Designing a minibinder against the bacterial chemoreceptor glutamine deamidase CheD

Target sequence: MSISPDLTNLHDVCAEQPKTLHVHIGEVKIAKRHEHLKAILGSCVGIGLIWRQEKKCGLAHCLLPSNPERSFEIGGRFVDQAIRSLFALMKIKKSDIGDVHAIVAGGGNMTSFLTSRTRPLIGEANFQAAVSGLKQVGMKIVHADGGGELGRQITVDAQRFTYDVQLISRLPTQKKDSR

Starting binder: SFLEELREALSEEKYEVNYEYIKQQYMQGVVEGGMSEEEFKERLREFVKRLAKSPGMEDAARRLREMLSR

All structures and binding outcomes here are computer predictions, not measurements.

What happens when the starting binder takes the swap p.Tyr15Asn in its second helix? Predicted affinity is higher, and this design becomes the running best. Neither the large aromatic tyrosine nor the small polar asparagine holds a steady contact with the target, so the contacts do not explain the gain.

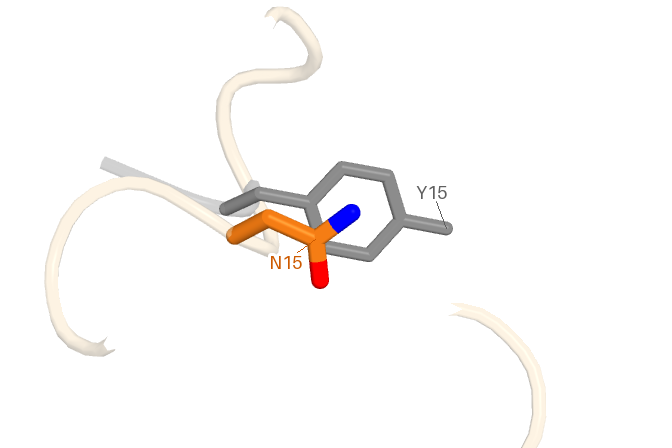
The p.Tyr15Asn swap, with the old side chain gray and the new one orange; target residues, blue in close-ups, are too distant to be drawn here. These views use one predicted model apiece and draw its polar contacts as dashes; the text follows the consensus of the predictions, so the two can differ.

How does p.Gln24Phe, further along that helix, compare with the running best? It is strongly disfavored by the calculation and is dropped. Binder Gln24 packs against target Ile25 and Cys44 and hydrogen bonds to the target backbone at Ile40, Gly42, Ser43 and Cys44. With phenylalanine, no reliable bound arrangement emerges. A bulky ring with no polar atoms probably cannot replace an amide fitted against exposed backbone.

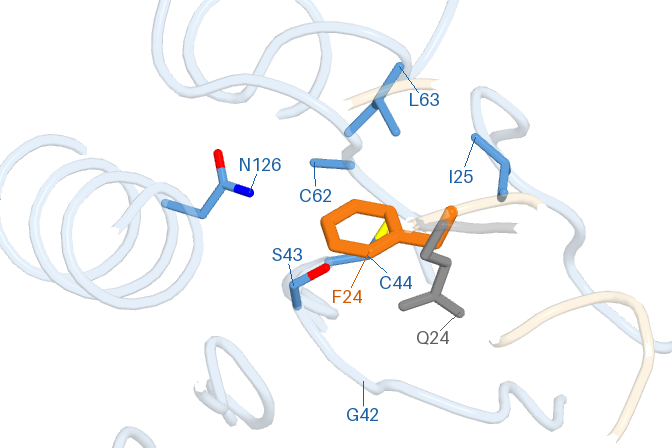
The p.Gln24Phe variant laid onto the earlier pose, near target Ile25, Gly42, Ser43 and Cys44.

What does p.Arg43Leu do in the binder's third helix? Predicted affinity is about the same, so the arginine stays. It lies against target Phe113, whereas leucine finds no lasting partner. Elsewhere, binder Tyr21 trades target Gly151 for Gly108 and Asn109, and binder Met35 loses target Leu114. The arginine's contact seems dispensable, or offset by these shifts.

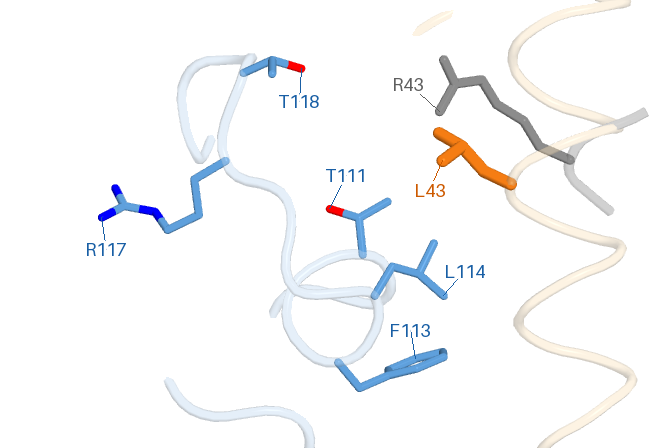
The p.Arg43Leu swap beside target Phe113, Leu114 and Arg117.

How does the neighboring swap p.Leu44Pro fare? It is predicted to weaken binding greatly and is rejected. Binder Leu44 rests on target Phe113, and the proline variant cannot be placed on the target with confidence. Proline lacks the backbone NH that a helix needs for hydrogen bonding, so a distorted third helix may matter more than the lost contact.

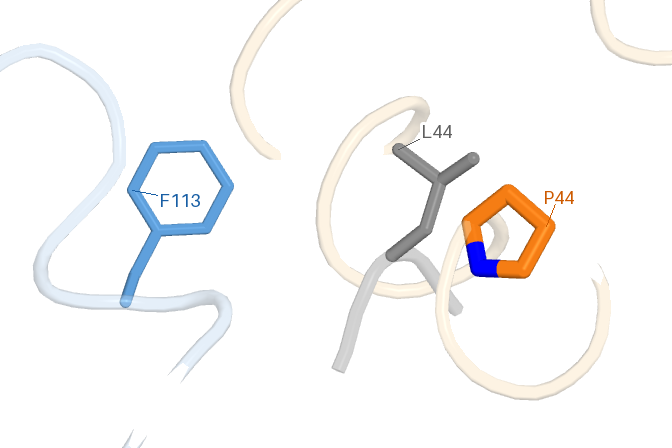
The p.Leu44Pro swap beside target Phe113.

What follows from p.Tyr21Phe, which removes a hydroxyl from the second helix? The modelled interface improves, giving a new running best that also keeps Asn15. Tyrosine packs against target Gly42, Met110, Gly151 and Arg170 and hydrogen bonds to the Gly151 backbone. Phenylalanine gives up that bond and Arg170, retains the other packing and adds target Leu41. The site appears to suit a wholly nonpolar ring, perhaps because the hydrogen bond does not repay the cost of taking the hydroxyl out of water.

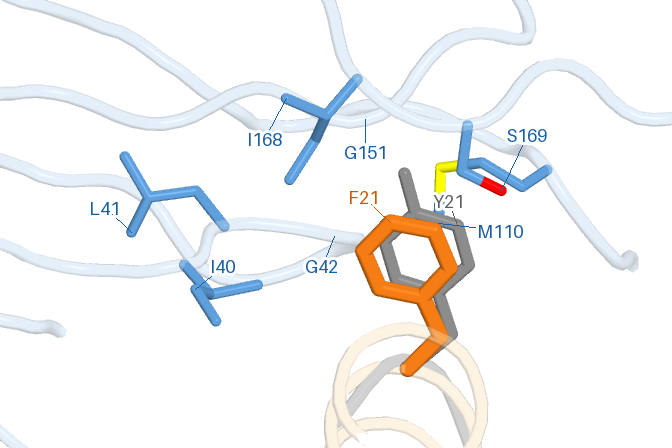
The p.Tyr21Phe swap among target Leu41, Gly42, Met110 and Gly151.

What is the effect of p.Gln24Glu, which turns an amide into an acid? It is computed to be unfavorable, and glutamine remains. Glutamate still hydrogen bonds to the target backbone at Gly42, Ser43 and Cys44, and adds a bond to the Ser43 side chain, but loses the Ile40 backbone bond and the packing on target Ile25. Binder Gln28 also loses its bond to the target Ser43 backbone, while binder Leu51 picks up target Pro172. A likely explanation is that glutamine both donates and accepts hydrogen bonds, whereas charged glutamate only accepts and is costly to bury.

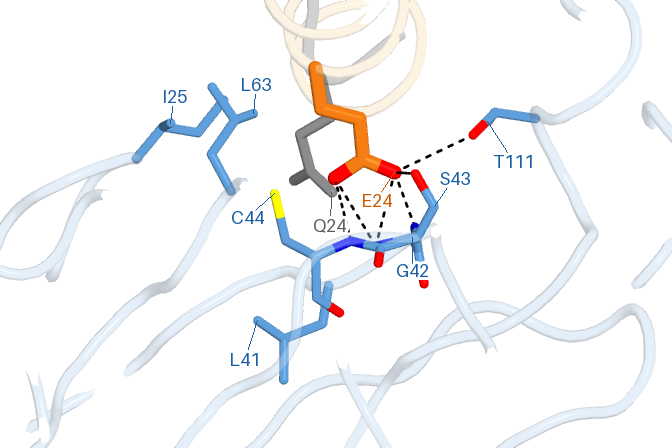
The p.Gln24Glu swap near target Ile25, Gly42, Ser43 and Cys44.

How does the calculation treat p.Glu4Lys, a charge reversal in the first helix? Predicted binding is essentially unchanged, and the swap is not kept. Neither side chain steadily touches the target, which probably explains the indifference. Binder Arg43 gains packing on target Leu114, to no evident benefit.

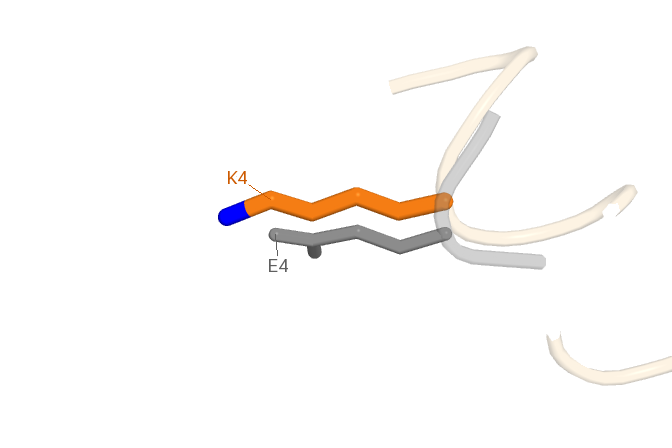
The p.Glu4Lys swap, with no target residue near enough to draw.

What comes of p.Gln28Met in the second helix? Predicted affinity is lower, so the running best stands. Glutamine hydrogen bonds to the target's Ser43 side chain and to its backbone at Ser43 and Leu63, while packing on Ser43, Leu63 and Ile122. Methionine preserves the packing and adds target Cys44, but makes none of the bonds. Binder Gln25 also gains target Thr111, and binder Leu44 loses target Phe113. Extra nonpolar contact apparently cannot make up for leaving the target's polar groups without their partner.

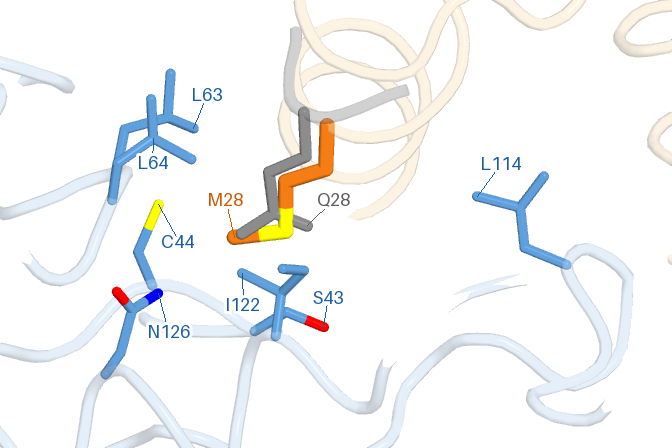
The p.Gln28Met swap among target Ser43, Cys44, Leu63 and Ile122.

How does the design respond to p.Arg50Gln in the third helix? The modelled interface deteriorates sharply, and the swap is discarded. Binder Arg50 packs against target Gln174, near the end of the target chain, and the glutamine variant has no dependable pose. That modest contact hardly explains so large a loss. Arginine's length or charge may matter in some way the contacts do not show.

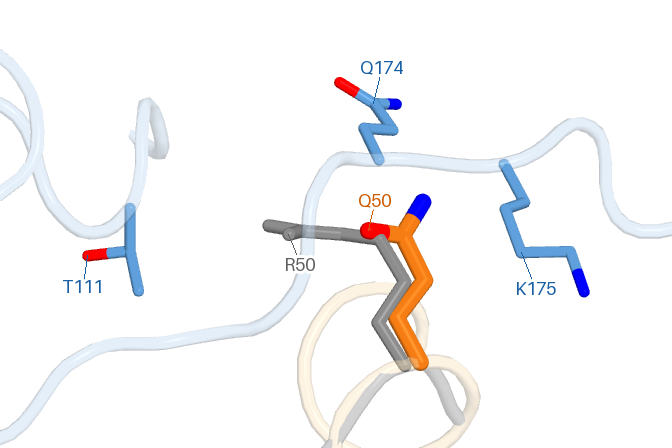
The p.Arg50Gln variant laid onto the earlier pose, near target Thr111, Gln174 and Lys175.

What does p.Phe21Asn do in the second helix? The calculation disfavors it heavily, and phenylalanine stays. The ring spans target Leu41, Gly42, Met110 and Gly151, but asparagine reaches only Met110. Binder Gln28 also loses its bond to the target Ser43 backbone. Together with the tyrosine comparison, this suggests that the site needs bulk and prefers it nonpolar.

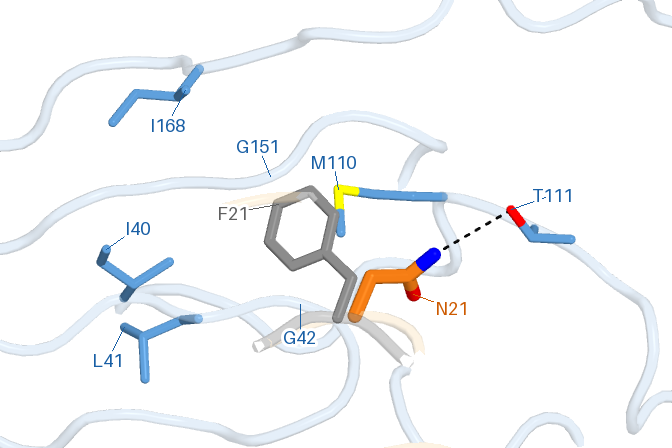
The p.Phe21Asn swap among target Leu41, Gly42, Met110 and Gly151.

Where does p.Lys53Gln, in the third helix, leave the design? Predicted affinity stays level, and the running best keeps its lysine. Neither residue makes a persistent contact with the target, so this positive charge seems to contribute little.

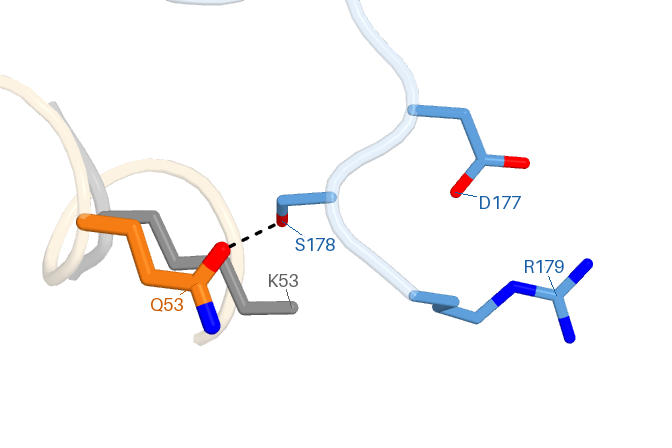
The p.Lys53Gln swap near target Asp177, Ser178 and Arg179.

What happens with p.Arg50Trp, which brings a large aromatic side chain to the third helix? Predicted affinity is far lower, and the swap is set aside. Arginine lies against target Gln174, while the tryptophan variant yields no trustworthy complex. Since neither polar glutamine nor bulky tryptophan substitutes, the positive charge or flexible reach of arginine may be what counts, though the contacts leave this unresolved.

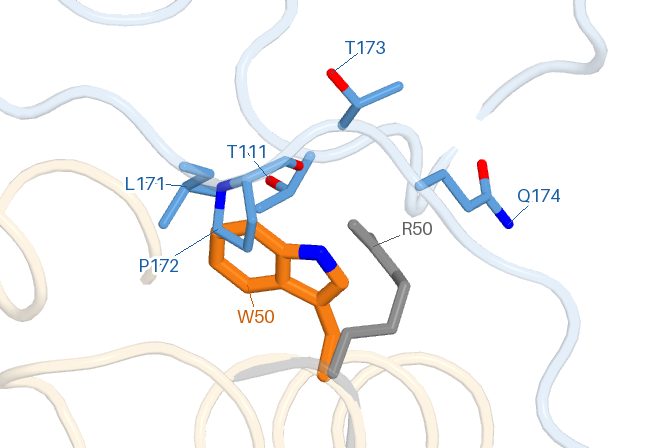
The p.Arg50Trp variant laid onto the earlier pose, near target Leu171, Pro172, Thr173 and Gln174.

How does p.Leu51Ala, one position further on, turn out? It is computed to be roughly neutral and is not adopted. Leucine only grazes target Leu171, while alanine sits against target Pro172. Binder Gln25 also gains packing and a hydrogen bond with target Thr111. The leucine's bulk appears to add little at this edge of the interface.

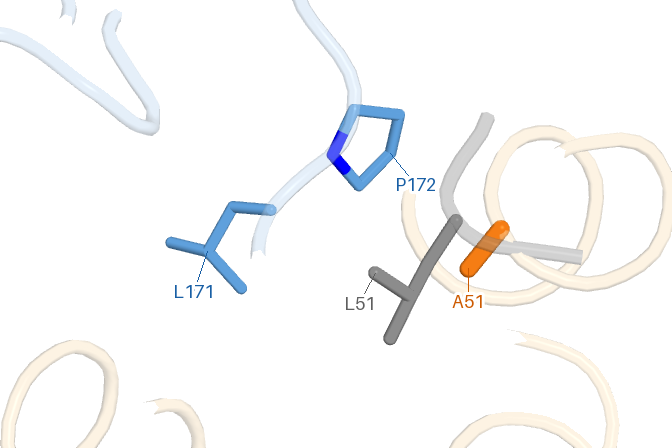
The p.Leu51Ala swap beside target Leu171 and Pro172.

What is the result of p.Gln25Ala in the second helix? It is predicted to strengthen binding, and it joins Asn15 and Phe21 in the running best. Glutamine hydrogen bonds to target Ser43 and the target Phe113 backbone, and packs on Phe113 and Leu114. Alanine keeps only Leu114.

The surrounding contacts shift too. Binder Met35 moves from target Leu114 to Thr115, and binder Phe40 and Leu44 lose target Phe113. Binder Arg43 gains target Leu114 while nearing the like charge of target Arg117. A small, helix-favoring side chain may let this part of the target settle more comfortably, although the contacts alone do not establish why.

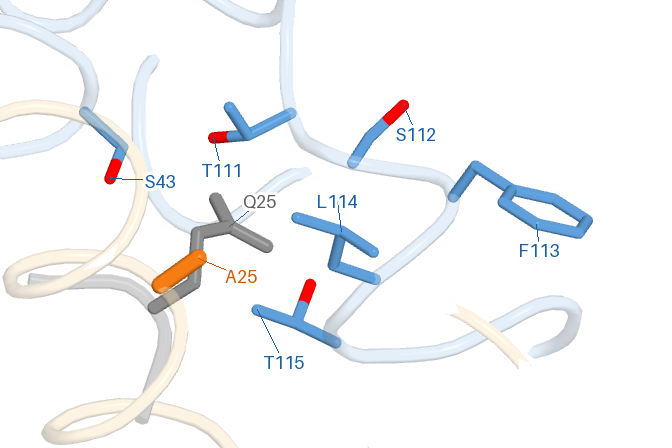
The p.Gln25Ala swap near target Ser43, Thr111, Phe113 and Leu114.

How does p.Val17Leu, earlier in the same helix, compare? The modelled interface is neither better nor worse to any real degree, so valine remains. Valine touches target Ile168, and the longer leucine also reaches target Ile40, but binder Glu16 loses its own contact with Ile40. One contact may simply replace the other.

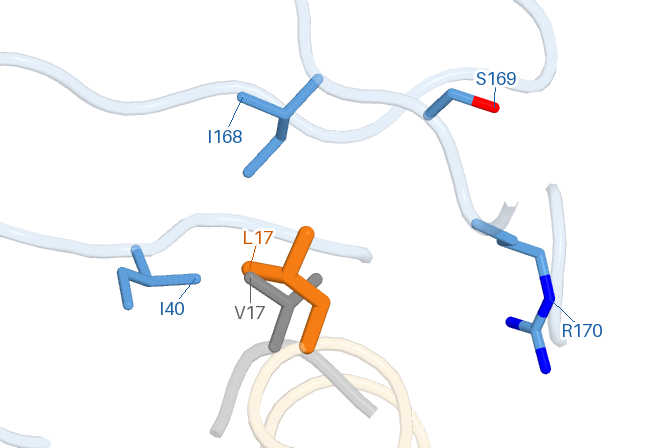
The p.Val17Leu swap beside target Ile40 and Ile168.

What does p.Leu51Phe do in the third helix? Predicted affinity hardly moves, and the swap is left out. Leucine here just brushes target Arg170, and phenylalanine forms no stable contact, though binder Val17 gains target Ile40. With both smaller and larger side chains tolerated, this position seems peripheral.

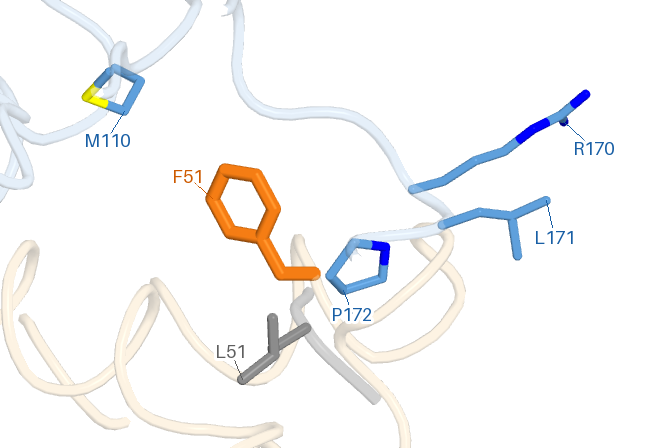
The p.Leu51Phe swap near target Met110, Arg170, Leu171 and Pro172.

The best design overall carries p.Tyr15Asn, p.Tyr21Phe and p.Gln25Ala. Its predicted binding is far stronger than that of the starting binder, and its interface is modelled with confidence.

Final binder: SFLEELREALSEEKNEVNYEFIKQAYMQGVVEGGMSEEEFKERLREFVKRLAKSPGMEDAARRLREMLSR

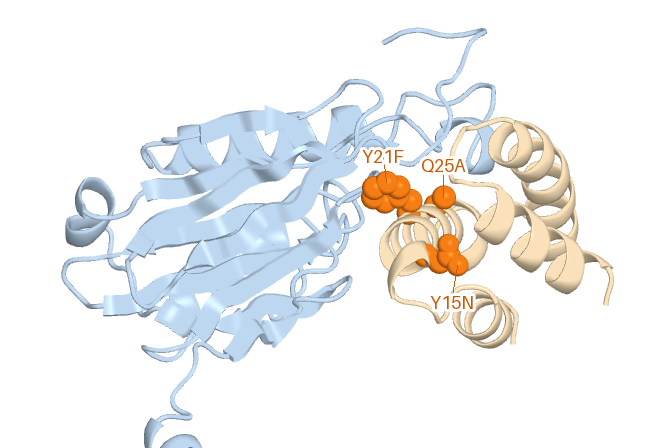
The whole final complex, with the target pale blue, the binder pale orange and the side chains that differ from the start shown as orange spheres.

The predictions favor a binder whose second helix combines nonpolar packing with well-matched amides. Binder position 21 does best with phenylalanine against target Leu41, Gly42, Met110 and Gly151. Positions 24 and 28 favor glutamine, the former bonding to the target backbone at Ile40 and Gly42 through Cys44, the latter to target Ser43 and Leu63. Position 25 prefers small alanine to glutamine beside target Leu114. Asparagine is favored over tyrosine at 15 and arginine over both alternatives at 50, for reasons the contacts leave open.

In the final model, binder Phe40, Leu44 and Phe47 also gather around target Leu114, and binder Glu32 forms a salt bridge with target Arg77. Of these, only Leu44 is tested. Binder positions 4, 17, 43, 51 and 53 tolerate the swaps tried without computed gain. The predictions argue against a small polar residue at 21, an aromatic ring or an acid at 24, a nonpolar replacement at 28, proline at 44 and giving up the arginine at 50.